The binder covers a mixed surface on a polymerase nucleotidyl transferase domain-containing protein from Granulicella. Helices supply nonpolar side chains and an exposed tryptophan, a strand offers backbone for hydrogen bonding, and charged residues lie among them.

Target sequence, possibly one domain of the protein: MNREFVLDVLREHALELQAAGVAHLRVFGSVARGEAGPESDVDLLVDFDQRKRVTLVSVGSLEHRLGALLGAKVELSSAAWMREPIREQAIREAVVAF

Starting binder, an 85-residue minibinder: SKEIEKKMKKIALEIVKKELKDEDEEKIKELSEIITEIAKKLVYKFMKRQGYDEDGEDFDEDLLFKLFANSVYALSLQVKELLNQ

Here is the predicted structure of the unmutated complex.
Amino acid sequence: MNREFVLDVLREHALELQAAGVAHLRVFGSVARGEAGPESDVDLLVDFDQRKRVTLVSVGSLEHRLGALLGAKVELSSAAWMREPIREQAIREAVVAF
Amino acid sequence: SKEIEKKMKKIALEIVKKELKDEDEEKIKELSEIITEIAKKLVYKFMKRQGYDEDGEDFDEDLLFKLFANSVYALSLQVKELLNQ
Repeated sequence: MNREFVLDVLREHALELQAAGVAHLRVFGSVARGEAGPESDVDLLVDFDQRKRVTLVSVGSLEHRLGALLGAKVELSSAAWMREPIREQAIREAVVAF
Repeated sequence: SKEIEKKMKKIALEIVKKELKDEDEEKIKELSEIITEIAKKLVYKFMKRQGYDEDGEDFDEDLLFKLFANSVYALSLQVKELLNQ
């Protein structure tokens, strides 16, 4: 899974994702580091729009939609929810989609 | 822990009773149990992905209960929609 491909797809669908409650989206993990293979999961760091109600059910729906768009398994994480050492690492390597 | 599980069941029953108030008590209890198990699985899986170990000293119980309650609420609304079909 190529990083620039992932970023292009996320940016192309930014308005749809923002309407679904995604204020900002970043790529981290192996894709962001340029270490991903074709079967790698795509790790995304999400900031949710506080005006919209977000649940783990809606997160699951977003992961499914994003997986369909990217052709890969997507795992969403939130900086607001991450345990601090892992959060710091994710933020350091993250690449902004939108 | 048994204390966390007891609190989860109480939270879920309160939410399901409110959202599915038109159902009888036996059905509410049955649905609450089903919704609890689903929401619990979702929340623990999500917490683990965020880097938490449920036995760890820095496990965020406040986050756990907030995410659990929101998940129960969302599932209750989906069940309500199905029951109204």

The binder meets this surface with its second and third helices and the loop between them. All structures and outcomes here are computational predictions, with no laboratory measurement behind them. Each candidate is made from the best design so far and compared with it.

## Candidate 1: positions 49 and 73

The first candidate combines R to F at position 49 with Y to H at position 73, and is predicted to bind far more loosely than the starting design. Originally, R49 in the second helix forms a salt bridge with target E63, lies against target E75 and hydrogen-bonds to the backbone of target L76. Y73 in the third helix rests on target R53. The candidate has no reliable bound structure. Phenylalanine cannot make arginine's polar interactions, but either substitution could be responsible.

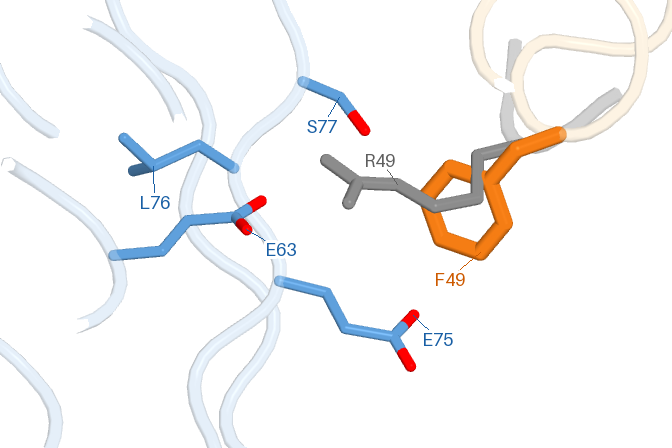
R to F at position 49, with the old side chain gray, the new one orange, and target E63, E75, L76 and S77 blue. Only one of the repeated predictions is pictured each time, with dashes for its possible hydrogen bonds; the text counts only contacts that most of the models share.

## Candidate 2: position 73

Following Y to W at position 73, predicted binding is enhanced. Tyrosine lies against target R53, whereas tryptophan reaches target T55 as well. The larger ring system probably covers more of this loop. This candidate becomes the best design so far.

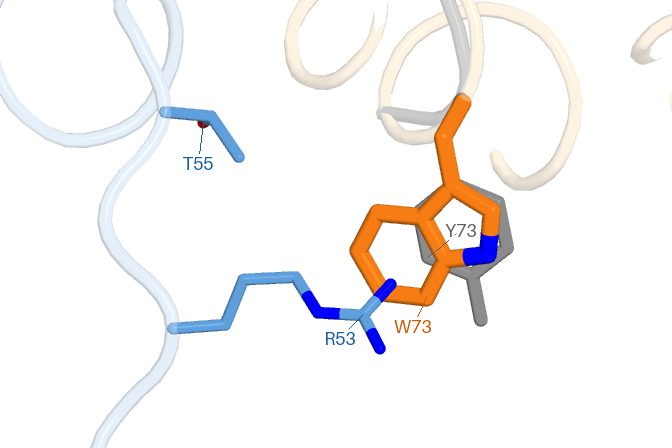
Y to W at position 73, beside target R53 and T55.

## Candidate 3: position 75

With L to A at position 75, computed affinity is lower. The third-helix leucine makes a hydrophobic contact with target V57 that alanine seems too short to keep. Elsewhere, binder Q50 loses its backbone hydrogen bond to target R83, and binder D58 and A74 no longer nestle against target R83 and T55, respectively. The leucine may help seat the whole binder, and it stays.

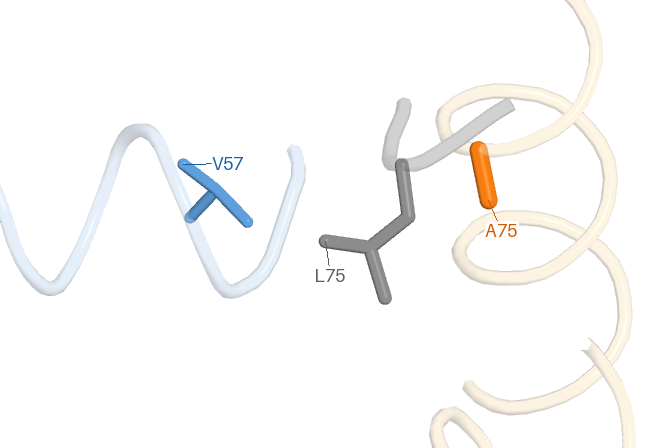
L to A at position 75, beside target V57.

## Candidate 4: position 51

After G to S at position 51, modelled engagement with the target fades sharply. This loop glycine only grazes target R83 and I86, yet with serine no dependable complex emerges. Such light contacts do not explain the loss. The loop may need a backbone conformation that glycine adopts easily, or may lack room for a side chain.

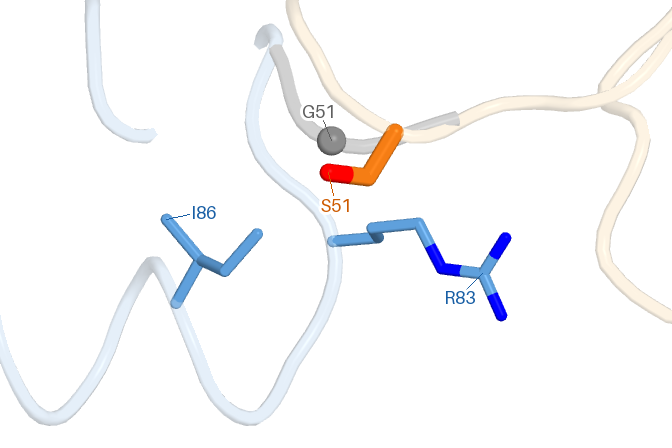
G to S at position 51, near target R83 and I86.

## Candidate 5: position 49

The substitution R to E at position 49 gives a much looser predicted binder, with no trustworthy placement on the target. It puts a negative charge where arginine pairs with target E63 and lies beside target E75. Repulsion from these glutamates and loss of the hydrogen bond to the target's L76 backbone are plausible causes.

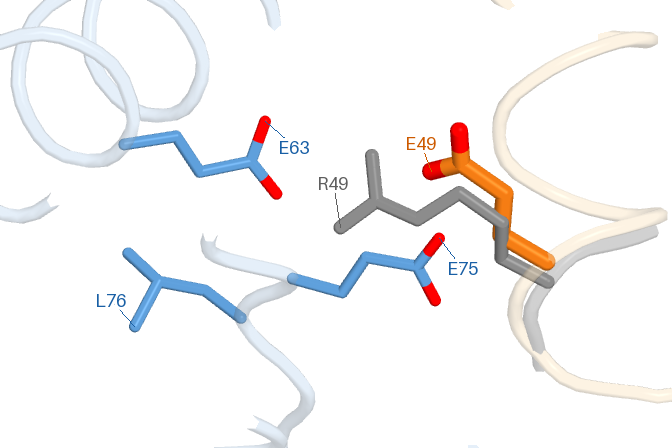
R to E at position 49, with target E63, E75 and L76.

## Candidate 6: position 49

Following R to H at position 49, predicted binding is reduced, though less severely than with glutamate. Histidine touches target E75 and hydrogen-bonds to it, but gives up arginine's links to target E63 and the L76 backbone. A shorter, mostly neutral side chain appears to be only a partial replacement.

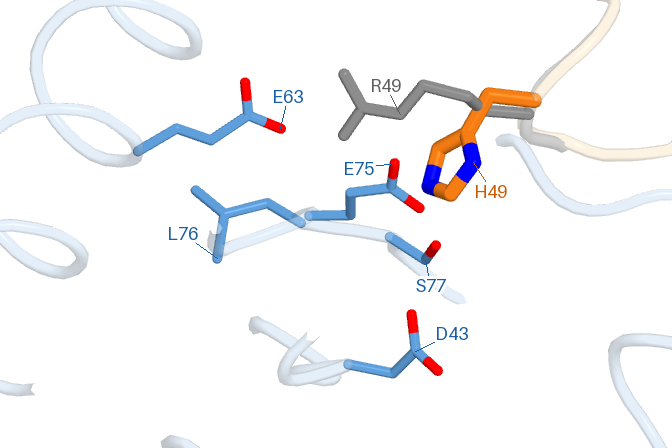
R to H at position 49, with target D43, E63, E75, L76 and S77.

## Candidate 7: position 57

The variant with E to D at position 57 has about the same computed affinity as the best design so far. Neither side chain at this loop position makes lasting contact with the target, and the charge is unchanged, so the interface probably senses little difference. Glutamate is retained.

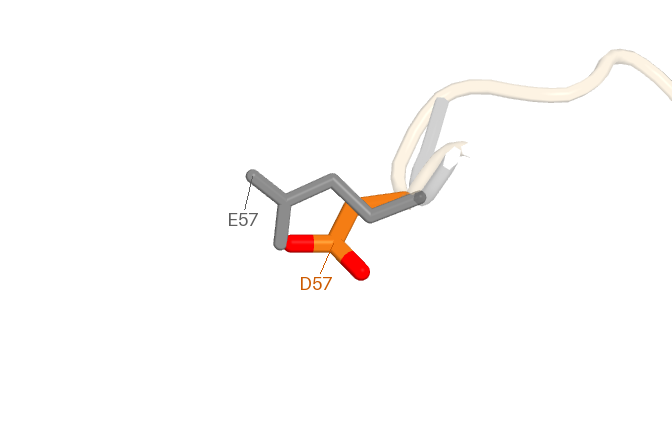
E to D at position 57, with no target residue close enough to be drawn.

## Candidate 8: position 46

With F to Y at position 46, engagement is expected to intensify. In the second helix, phenylalanine sits against target L56 and W81. Tyrosine preserves those contacts and adds a hydrogen bond to the backbone of target L76. The gain likely comes from the hydroxyl finding a polar partner while the ring keeps its hydrophobic seat. Y46 joins W73 in the best design so far.

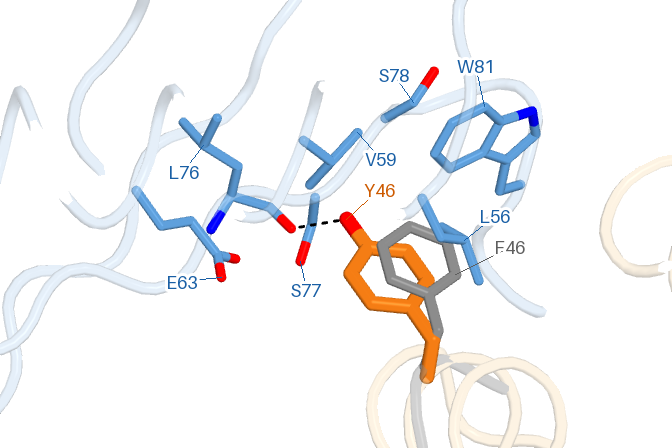
F to Y at position 46, among target L56, V59, E63, L76, S77, S78 and W81.

## Candidate 9: position 52

Changing Y to K at position 52 yields a far looser binder in the prediction, and its position on the target is uncertain. The loop tyrosine lies against target M82 and R83. Lysine lacks a flat ring to cover them and would bring a positive charge near that arginine, either of which could be costly.

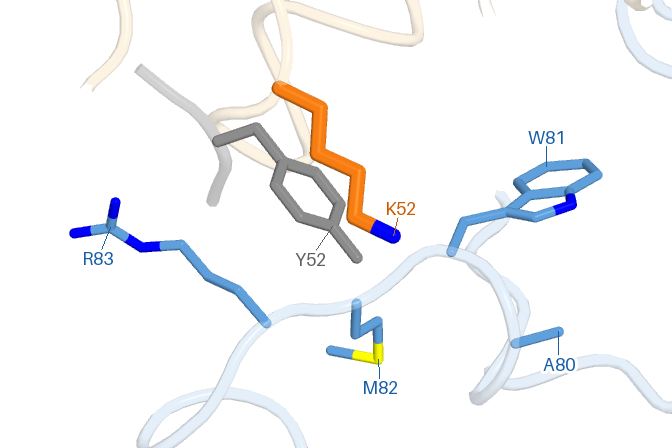
Y to K at position 52, near target A80, W81, M82 and R83.

## Candidate 10: positions 50 and 63

Following Q to R at position 50 and L to N at position 63, predicted binding is greatly reduced. Binder Q50, in the second helix, hydrogen-bonds to target S77, touches target W81 and M82, and pairs its backbone with that of target R83. Binder L63, in the third helix, also touches target W81. No reliable complex remains. Arginine may crowd the site, and asparagine may suit the tryptophan poorly, but their effects cannot be separated.

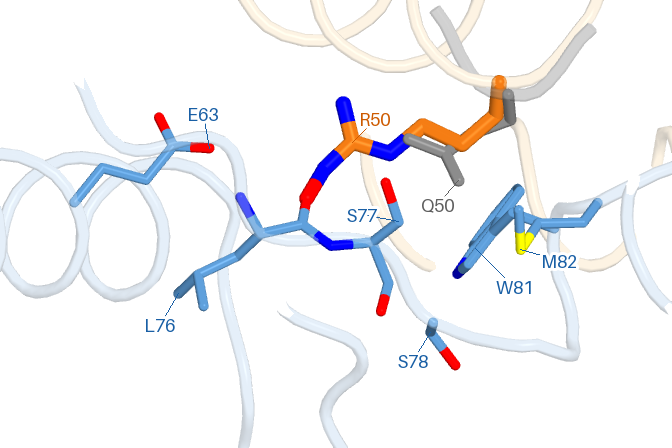
Q to R at position 50, with target E63, L76, S77, S78, W81 and M82.

## Candidate 11: position 49

For R to S at position 49, computed affinity is much lower. Serine merely brushes target E75, and the bonds to target E63 and the L76 backbone disappear. Because serine is small and uncharged, the loss suggests that arginine's reach and positive charge contribute directly. Simply avoiding repulsion seems insufficient.

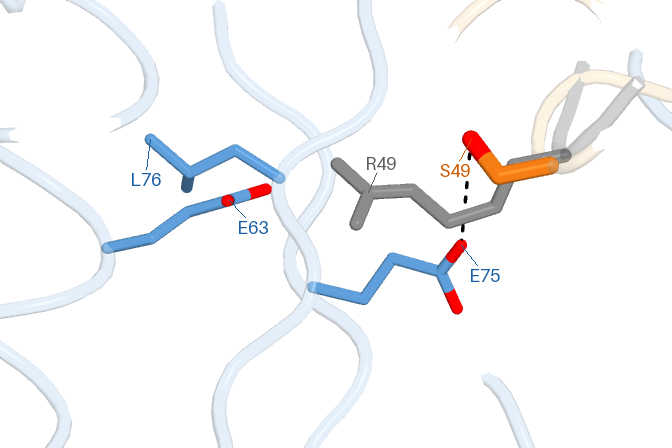
R to S at position 49, with target E63, E75 and L76.

## Candidate 12: positions 42 and 73

With L to R at position 42 and W to F at position 73, modelled engagement falls steeply, leaving no credible bound arrangement. Binder L42, in the second helix, only skims target L56, while binder W73 covers target R53 and T55. A charge near the nonpolar patch could be harmful, as could the smaller ring, and the pair does not reveal which matters.

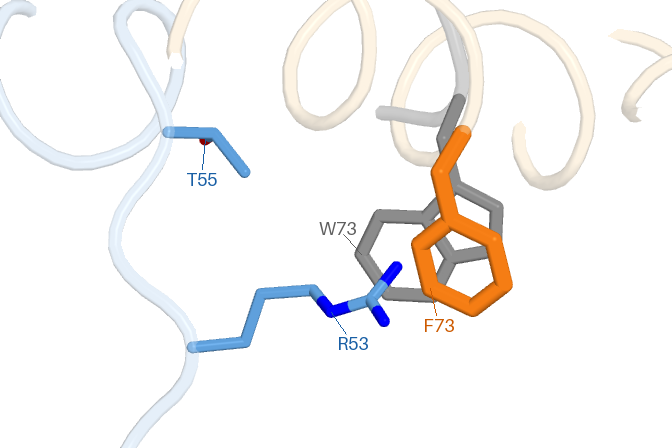
W to F at position 73, beside target R53 and T55.

## Candidate 13: position 73

Reverting W to Y at position 73 makes a looser predicted binder. Contact with target R53 persists, but contact with target T55 is lost. This mirrors candidate 2, now with Y46 present, and supports the inference that tryptophan's extra breadth is useful. W73 stays.

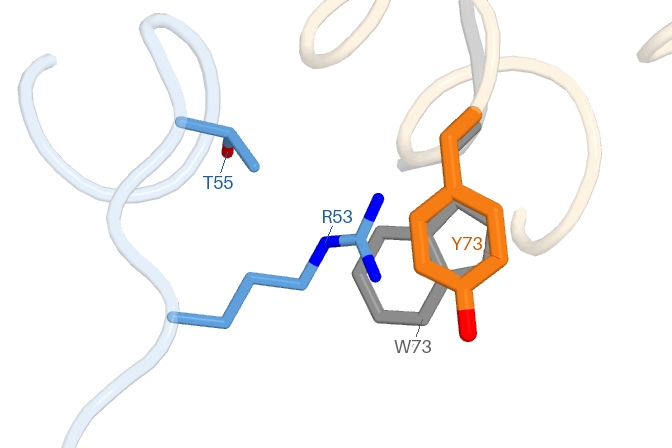
W to Y at position 73, beside target R53 and T55.

## Candidate 14: position 70

Following N to D at position 70, computed binding is enhanced. The third-helix asparagine hydrogen-bonds to target R53 and rests against target T55. Aspartate, nearly identical in shape, keeps the T55 contact and turns the hydrogen bond into a salt bridge. Complementary charge with little change in fit probably explains the gain, and D70 is carried forward.

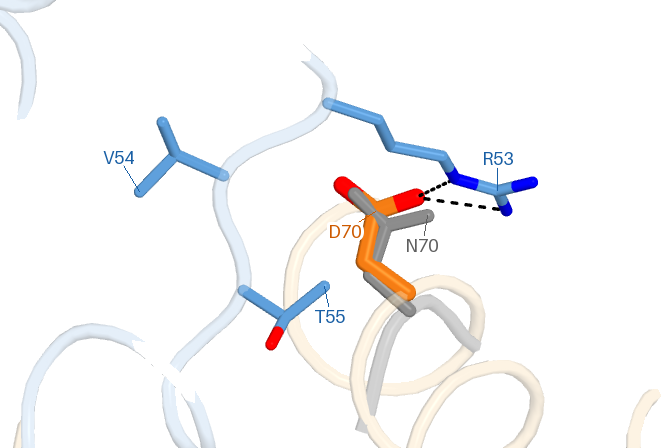
N to D at position 70, with target R53, V54 and T55.

## Candidate 15: position 69

The variant with A to G at position 69 has lower predicted affinity. Both residues make only glancing contact with target R53, so the local contacts offer no explanation. Farther away, binder Q50 loses contact with target W81. Glycine tends to destabilize helices and may loosen the third helix here, so alanine is kept.

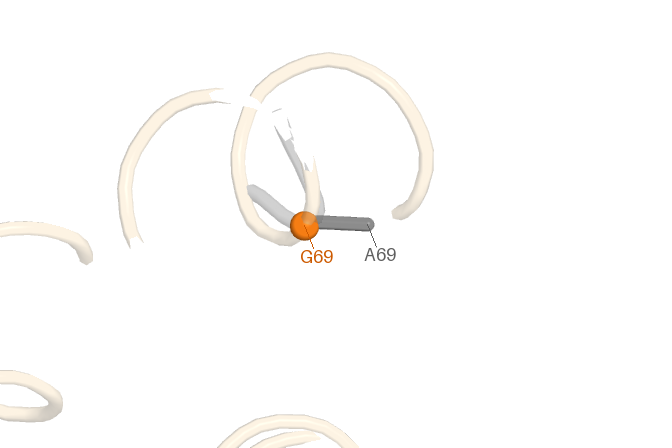
A to G at position 69, with no target residue close enough to be drawn.

## Candidate 16: position 58

After D to E at position 58, engagement is expected to weaken greatly. The loop aspartate lies against target R83 and forms a salt bridge with it, whereas glutamate makes no persistent target contact. The charge is the same, so the extra methylene probably misplaces the carboxylate. Unlike neighboring position 57, this position appears to demand a precise length.

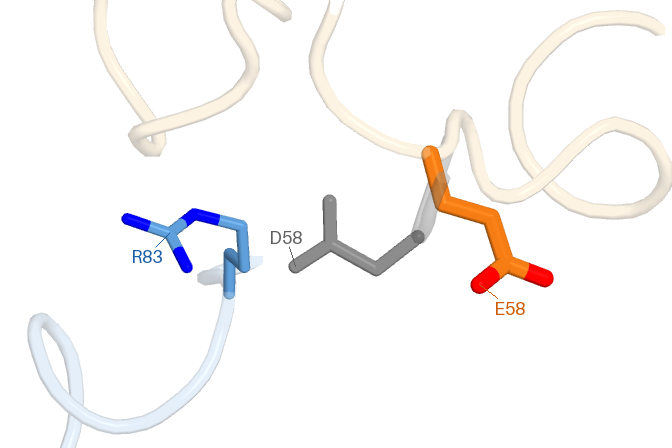
D to E at position 58, near target R83.

## Candidate 17: positions 67 and 71

Combining L to W at position 67 with S to I at position 71 produces a much looser predicted binder. In the third helix, L67 fits against target L56 and W81, and S71 lightly touches target L56 and V57. The candidate has no convincing bound structure. Both replacements add bulk and may overfill the space, though neither can be singled out.

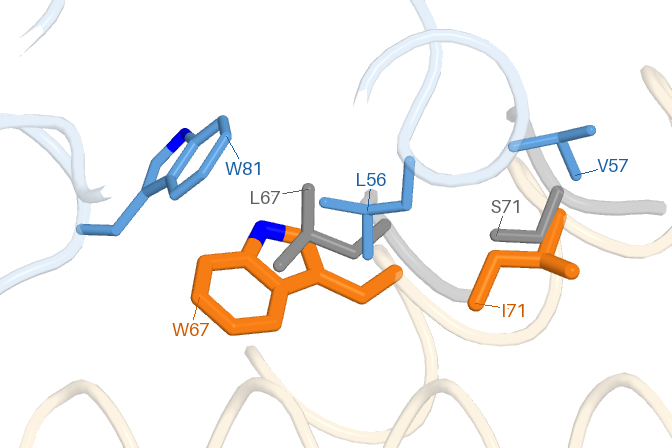
L to W at position 67 and S to I at position 71, with target L56, V57 and W81.

## Candidate 18: position 71

Following S to A at position 71, predicted binding is essentially unaltered. Serine grazes target L56 and V57, and alanine similarly grazes target T55 and V57. The hydroxyl seems dispensable, with either small residue fitting. Serine is retained.

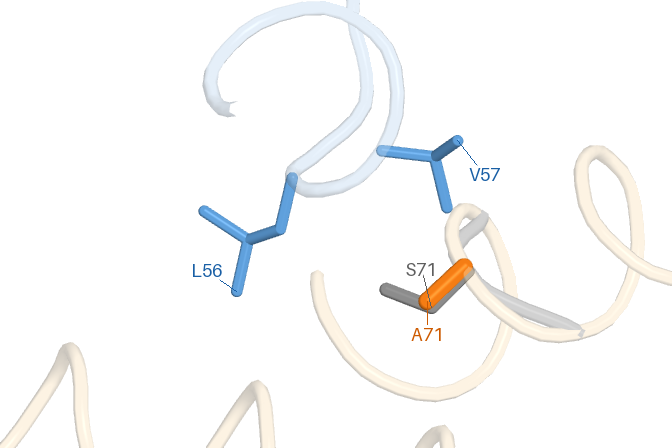
S to A at position 71, near target L56 and V57.

## Candidate 19: positions 43 and 52

With V to T at position 43 and Y to W at position 52, computed affinity is higher. In the second helix, valine's contact with target L56 becomes marginal with threonine. In the loop, tryptophan keeps tyrosine's contacts with target M82 and R83, and position 52 regains a hydrogen bond to the target's W81 backbone that was present in the starting design. That makes tryptophan a plausible contributor, but neither substitution is tested alone. Both are carried forward.

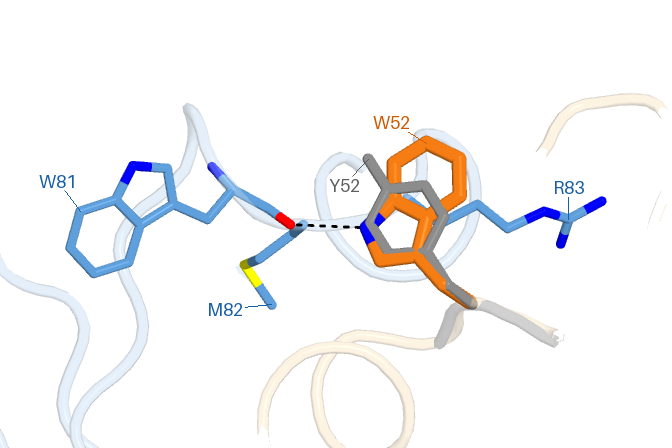
Y to W at position 52, with target W81, M82 and R83.

## The resulting design

Candidate 19 is the best design overall, with a confidently modelled interface and far stronger predicted binding than the start. It carries V to T at position 43, F to Y at 46, Y to W at 52, N to D at 70 and Y to W at 73.

Final binder: SKEIEKKMKKIALEIVKKELKDEDEEKIKELSEIITEIAKKLTYKYMKRQGWDEDGEDFDEDLLFKLFADSVWALSLQVKELLNQ

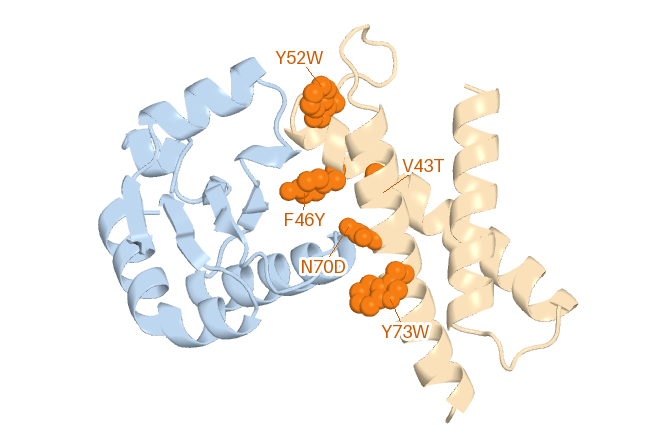
The final complex, with the target pale blue, the binder pale orange, and side chains that differ from the start as orange spheres.

## What this target wants

The predictions favor a hydrophobic center, with binder Y46, L63 and L67 on the patch formed by target L56 and W81, and binder A74 and L75 against target V57. At position 46, tyrosine offers both a ring and a hydrogen bond to the target's backbone.

Around that center, they favor well-placed opposite charges: binder R49 for target E63 and E75, binder D58 for target R83, and binder D70 for target R53. Broad aromatic side chains suit the target's loops, with binder W73 over R53 and T55, and binder tyrosine or tryptophan at position 52 over M82 and R83. Binder Q50 supplies hydrogen bonds to target S77 and the R83 backbone.

In the binder, the predictions argue against replacing R49, lengthening D58, shortening L75, or introducing serine at 51, lysine at 52 or glycine at 69. Added bulk at 67 and 71 is disfavored in combination, while conservative substitutions at 57 and 71 appear tolerated.